# Mutating a minibinder against a TetR-family regulator

The target is a TetR-family transcriptional regulator from Actinomycetes. Its binding site is a mostly helical surface, with hydrophobic side chains bordered by acidic residues on one side and arginines on another.

Target sequence: MTAGRPQEARVTTVILDAVLSELAEHGFGSMTVDGVAKRAGAGKGAIYRRWPSKIEMTAAAMRTLALPEGAAPDTGSLYGDVLALLADVNRWIGDERMRRLYPDLLAEAQRNPVLAEALMDTVGTPRRARARDILDRAATRGELAPGADSELLVDAMGALVFWRLIALFRPVTSEYLDRVARAICAFARTGPV

Starting minibinder, 63 residues: SSAEERLRRLKRLVRSSGDEELAEEAFFAIAYFDPDIRRLRGVKFSKSSISEFMREFREVLSE

A model of the two together, with the target as the first chain:
């Protein structure tokens, strides 16, 4: 068992890359385990041994695209930190394959909790963690009004990038990111009053 | 409920914003990704529902 672990990981990597390719080419609804098997050069048995369903296989493939680990930006201001975080997320989603994959998977995630969790794991959770770190530092610097709703601010940062690009199909430009960063700062100064 | 409170805060944020277009986008985006808020309005998942969602929640925003 231990001696086969590098080979098992390599086969898993090949299969998951085939999943991403099939998703990008055909979309979630048309993708099949047979198509993935053919592209990967793997047997369906190897696929089903790893993932019991198309949903779980897709979720695993999505997790290979996760936002890279790293520290939250620390530029000395809320504005600078938010702008840097949003630029990182925009660079991550700006990949052509990601742009083709995400709208279809987002729609499917609305009815499939396994895919919803994978979507959250891919970018949601790591982006939210970094956003919380940013807001904690901003609070220390006095950039948040007392009682500011930090979870709503965290939500707004992520949602505005993904919604515009993936749901509305409108460009996320540097000017747009500046607008978002400025709005987050303004929201941060607005207490629950 | 927590979802009712979040909706109230979100509507207040939108109404106090100086950038109305961006605030409206934030309202739709946050509400869309929050299943508890969607459940309050009885919005059911559908195959292609973003247009339908926006139509429904534009009324919620104006309340």
């Amino acid at each position: 068992m231990t001696a086969g672990r590098p080979q098992e990981a390599r086969v898993t990597t090949v299969i998951l890359d085939a999943v991403l390719s099939e998703l990008a080419e055909h979309g979630f609804g048309s993708m099949t385990v047979d198509g993935v098997a053919k592209r990967a050069g793997a047997g369906k048995g190897a696929i089903y041994r790893r993932w019991p369903s198309k949903i779980e296989m897709t979720a695993a493939a999505m997790r290979t695209l996760a936002l890279p680990e790293g520290a939250a930006p620390d530029t000395g201001s809320l504005y600078g930190d938010v702008l840097a975080l949003l630029a990182d997320v925009n660079r991550w989603i700006g990949d052509e394959r990601m742009r083709r994959l995400y709208p279809d998977l987002l729609a499917e995630a609305q009815r499939n909790p396994v895919l919803a969790e994978a979507l959250m794991d891919t970018v949601g959770t790591p982006r939210r963690a970094r956003a919380r770190d940013i807001l904690d530092r901003a609070a220390t610097r006095g950039e948040l009004a007392p009682g500011a709703d930090s979870e709503l601010l965290v939500d707004a940062m992520g949602a505005l990038v993904f919604w515009r690009l993936i749901a509305l199909f409108r460009p996320v430009t540097s000017e747009y990111l500046d607008r978002v960063a400025r709005a987050i700062c303004a929201f941060a100064r607005t207490g629950p009053v | 409920s927590s979802a009712e409170e979040r909706l109230r805060r979100l509507k207040r944020l939108v109404r106090s914003s100086g950038d109305e277009e961006l605030a409206e986008e934030a309202f739709f985006a946050i509400a869309y990704f929050d299943p508890d808020i969607r459940r309050l309005r009885g919005v059911k998942f559908s195959k292609s529902s973003i247009s339908e969602f926006m139509r429904e929640f534009r009324e919620v925003l104006s309340e």

All structures and outcomes here come from computer prediction, and none is measured in an experiment. Each candidate is built from the best design so far and compared with it. Mutations are always in the binder, and target residues are marked as such.

## K to D at position 44

Q: Loop residue K44 has no steady contact with the target. Does reversing its charge with aspartate matter?

A: The mutation is predicted to boost binding and is kept. D44 makes no lasting contact either. Elsewhere, binder R6 now meets target L152 and binder S16 hydrogen-bonds to target T190, but the contacts offer no direct explanation.

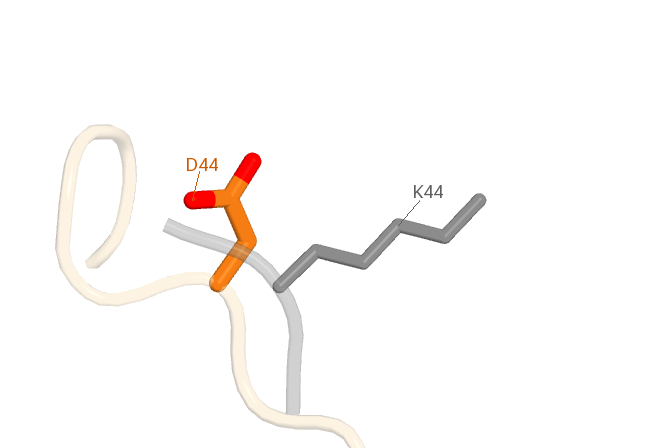
K to D at position 44, with the old side chain gray and the new one orange; target residues, blue in other close-ups, are too distant to appear. Here and below, any dashes link polar atoms that lie close in one sampled model; the text goes by what most predictions agree on, which may be fewer bonds.

## L to M at position 13

Q: L13, in helix 1, rests against target L152 and F187. How does methionine compare?

A: This candidate outperforms in silico and is carried forward. M13 keeps those contacts and adds target L153. Its longer, flexible side chain probably fits this hydrophobic patch more closely.

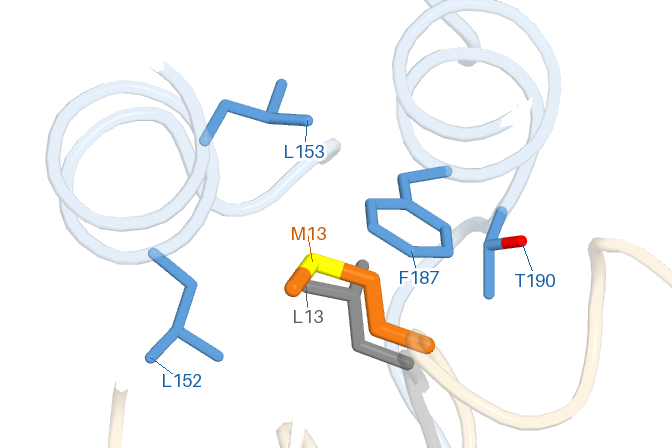
L to M at position 13, beside target L152, L153, F187 and T190.

## I to Q at position 30

Q: I30, in helix 2, lies against target D155 and A156. What does glutamine do here?

A: It is predicted to diminish binding sharply, so isoleucine stays. The binder can no longer be placed reliably. A plausible reason is the cost of burying a polar amide where a hydrophobic side chain fits.

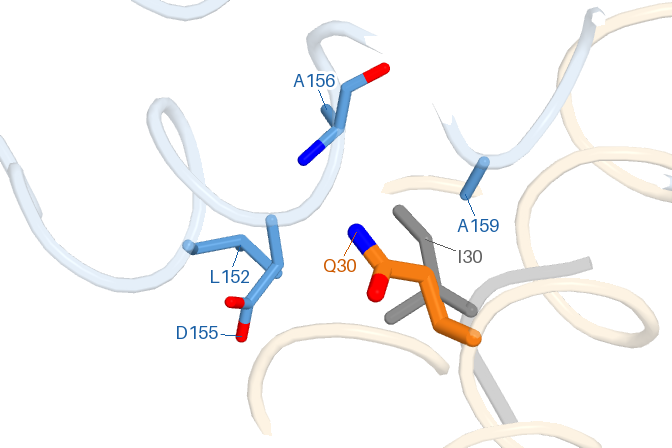
I to Q at position 30, near target L152, D155, A156 and A159.

## M to L at position 13, I to V at position 50

Q: M13 touches target L152, L153 and F187, while I50 in helix 4 touches target W163 and A167. How do leucine and valine fare?

A: The pair underperforms in silico and is dropped. L13 loses target L153, while V50 keeps the same partners. Undoing the earlier methionine gain probably contributes, and valine's share is unknown.

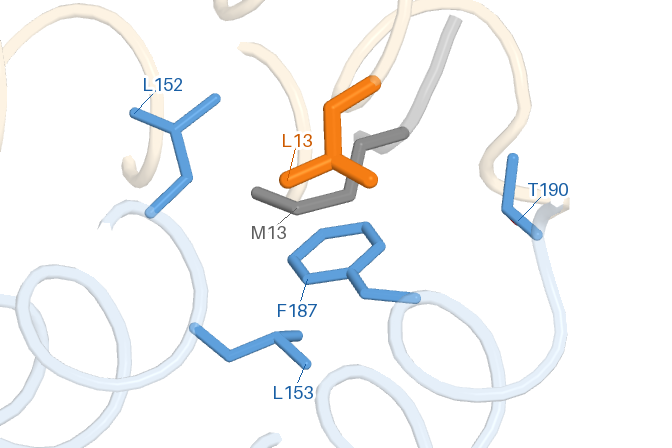
M to L at position 13, beside target L152, L153, F187 and T190.

## E to Y at positions 21 and 25

Q: In helix 2, E21 forms salt bridges with target R170 and R179. E25 pairs with target R164 and R170, touches target L168 and hydrogen-bonds to target Y176. What if both become tyrosine?

A: The result is a far poorer predicted binder, and the glutamates stay. Y21 hydrogen-bonds to target R170, and Y25 leans on target R164 and L168. Lost charge pairing likely hurts, though neither mutation can be blamed individually.

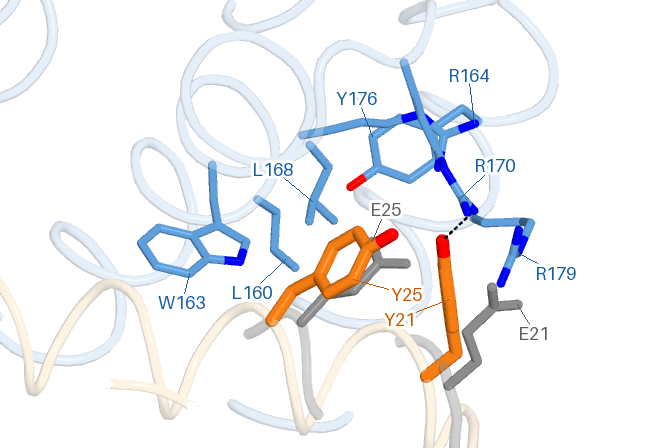
E to Y at positions 21 and 25, with target residues including R164, R170, Y176 and R179.

## A to G at position 29, F to L at position 45

Q: A29 in helix 2 sits against target A159 and W163, and loop residue F45 grazes target Q110. What do glycine and leucine bring?

A: Together they are predicted to boost binding, and both are kept. G29 only brushes its neighbours, L45 settles against target Q110, and binder F33 gains target Q110 and I166. Smaller residues may let this region fit more closely, but the credit cannot be divided.

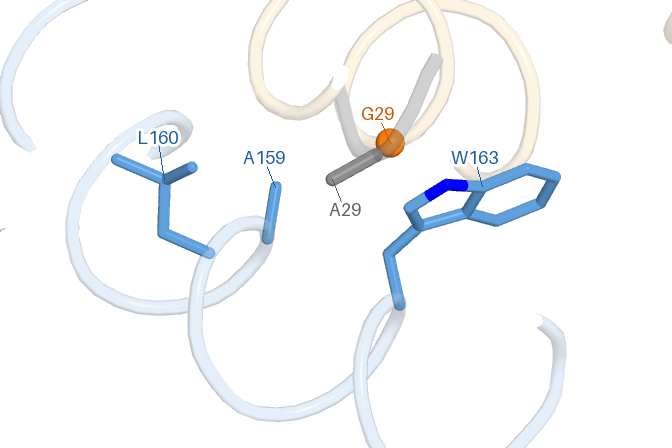
A to G at position 29, facing target A159, L160 and W163.

## R to F at position 6

Q: R6, in helix 1, touches target L152 and forms a salt bridge with target D155. What happens with phenylalanine?

A: This candidate is expected to be a much weaker binder and is set aside. F6 still touches target L152 but cannot form the salt bridge, and binder R12 loses its hydrogen bond to the backbone of target P192. An uncharged ring probably suits this acidic edge poorly.

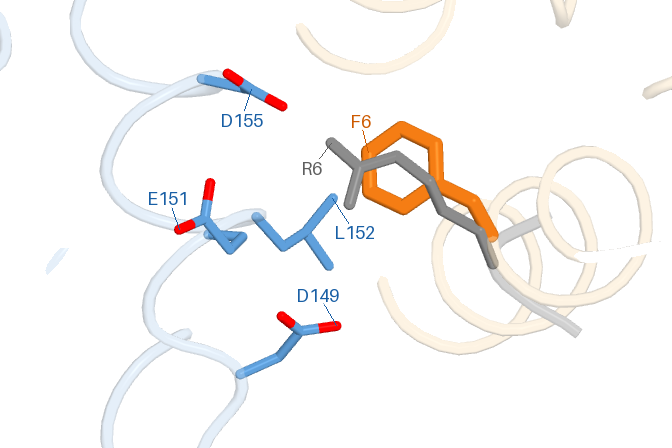
R to F at position 6, near target D149, E151, L152 and D155.

## M to L at position 13, L to F at position 45

Q: M13 now contacts target L152 and F187, and L45 contacts target Q110. What if both return to their starting residues?

A: The reversal is predicted to diminish binding and is not kept. Both positions retain their partners, and L13 adds target T190, but binder S16 loses its hydrogen bond there and binder E21 its salt bridge with target R170. This fits a preference for methionine without isolating position 45.

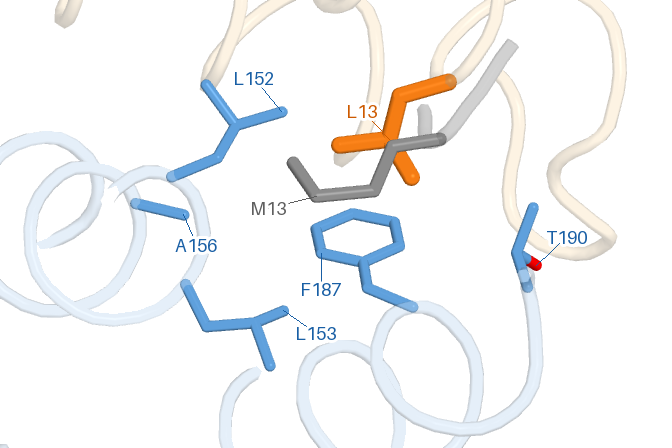
M to L at position 13, among target L152, L153, A156, F187 and T190.

## E to F at position 56

Q: E56, in helix 4, makes no lasting target contact. Does phenylalanine change anything?

A: Predicted binding is about the same, so glutamate stays. F56 finds no steady partner either, suggesting that this position lies outside the interface.

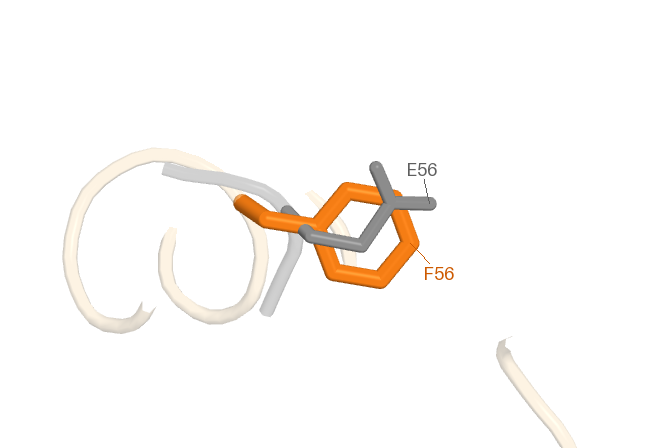
E to F at position 56, with no target residue near enough to show.

## G to E at position 18, F to L at position 33

Q: Loop residue G18 has no steady target partner, while F33 in helix 2 touches target Q110, F162 and I166. What comes of glutamate and leucine?

A: The candidate performs similarly in silico and is not adopted. E18 stays unengaged, and L33 meets target L106, A159 and F162. The new packing may offset losses elsewhere, including the salt bridge from binder R6 to target D155, so that bridge alone may not explain the preference for arginine at position 6.

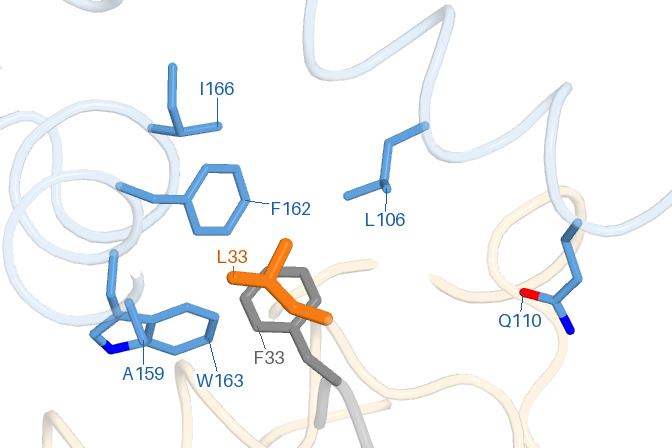
F to L at position 33, with target residues including L106, Q110, A159, F162 and I166.

## L to A at position 22

Q: L22, in helix 2, nestles among target Y176, R179 and V180. How does alanine fare?

A: It gives a far poorer predicted binder, with no dependable bound arrangement, so leucine stays. Alanine is probably too short to fill the space, removing a hydrophobic anchor.

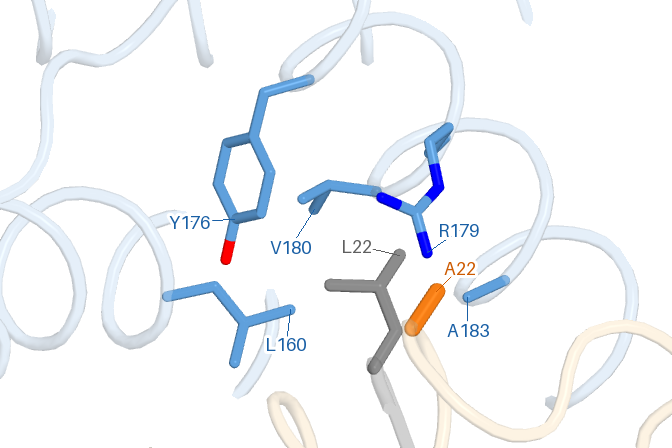
L to A at position 22, among target L160, Y176, R179, V180 and A183.

## F to R at position 53

Q: F53, in helix 4, rests on target W163. What does arginine do in its place?

A: The candidate is expected to be a weaker binder and is dropped. R53 makes no steady target contact, and binder F33 loses target I166. Arginine can stack on tryptophan, but here it apparently fails to replace the aromatic packing.

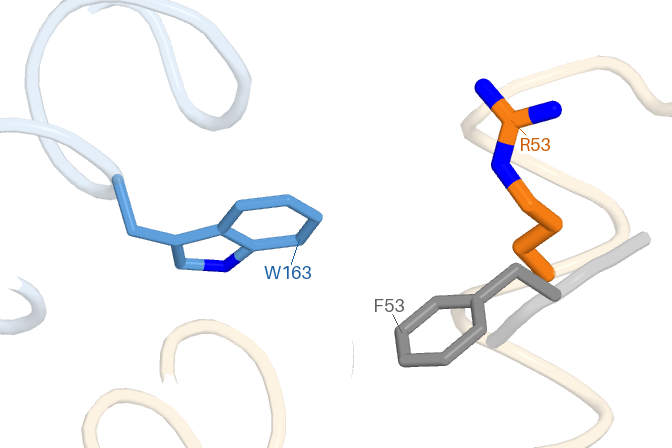
F to R at position 53, beside target W163.

## F to L at position 33, E to D at position 52

Q: F33 contacts target Q110, F162 and I166, while E52 in helix 4 has no steady target partner. What follows from leucine and aspartate?

A: Predicted binding is essentially unchanged, and neither is kept. L33 again meets target L106, A159 and F162, while D52 stays unengaged. This patch seems broad enough for either hydrophobic side chain.

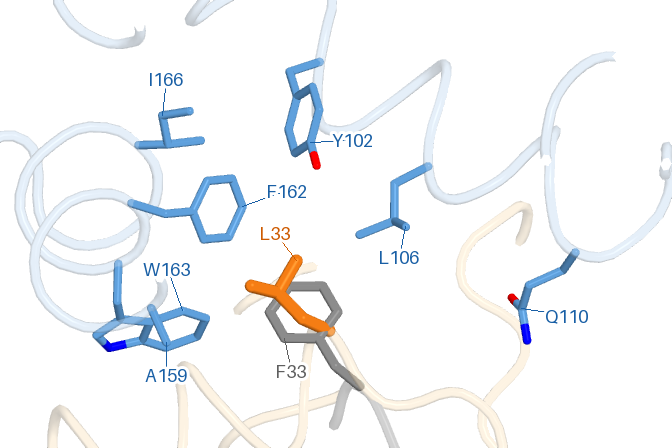
F to L at position 33, with target residues including Y102, L106, A159 and F162.

## M to F at position 13, L to P at position 45

Q: M13 lies against target L152 and F187, and L45 against target Q110. How do phenylalanine and proline compare?

A: The pair underperforms badly in silico and is discarded. F13 keeps the same partners, but P45 scarcely reaches target Q110. Binder R6 and L10 lose target L152, and the salt bridge to target D155 disappears. The ring may displace helix 1, proline may distort the loop, or both.

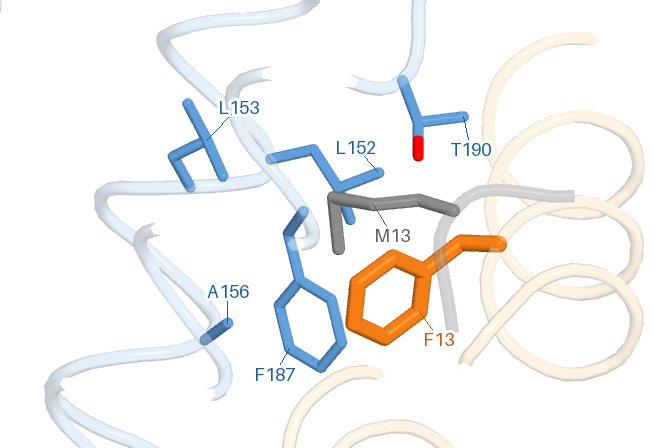
M to F at position 13, among target L152, L153, A156, F187 and T190.

## E to W at position 25

Q: E25 pairs with target R164, touches target L168 and hydrogen-bonds to target Y176. What happens with tryptophan?

A: The result is a comparable predicted binder, and glutamate stays. W25 lies against target W163, L168 and Y176, perhaps trading polar interactions for packing. Charge thus seems dispensable here, which casts suspicion on position 21 in the tyrosine pair, although tyrosine and tryptophan need not behave alike.

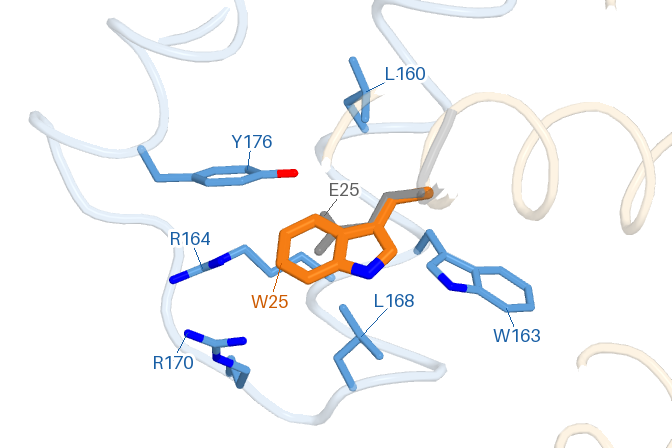
E to W at position 25, with target residues including W163, R164, L168 and Y176.

## The resulting design and what the target wants

The overall best carries K to D at position 44, L to M at position 13, A to G at position 29 and F to L at position 45. It is expected to be a much stronger binder than the starting design, and its interface is predicted with confidence.

Final sequence: SSAEERLRRLKRMVRSSGDEELAEEAFFGIAYFDPDIRRLRGVDLSKSSISEFMREFREVLSE

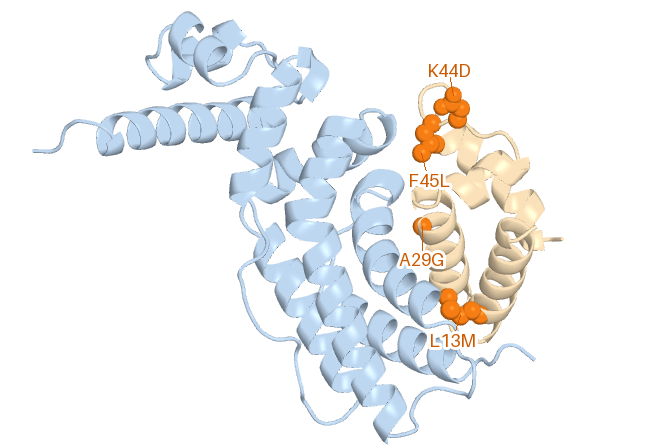
The whole final complex, with the target pale blue, the binder pale orange and side chains that differ from the start as orange spheres.

The predictions favor a closely fitted hydrophobic centre. Binder L22 sits among target Y176, R179 and V180, binder I30 against target D155 and A156, and binder F53 on target W163. Flexible methionine is preferred at position 13, beside target L152 and F187.

Around that centre, they favor complementary charges: binder R6 by target D155, and probably binder E21 by target R170 and R179. Binder G29 and L45 are favored as a pair, and binder D44 for reasons that remain unclear. Position 25 accepts glutamate or tryptophan, and position 33 phenylalanine or leucine, while candidates changing positions 18, 52 and 56 show little difference.

The predictions argue against shrinking position 22, putting polar or charged side chains at 30 or 53, and replacing the arginine at 6 with an aromatic ring. They also disfavor tyrosines at both 21 and 25, and phenylalanine at 13 combined with proline at 45.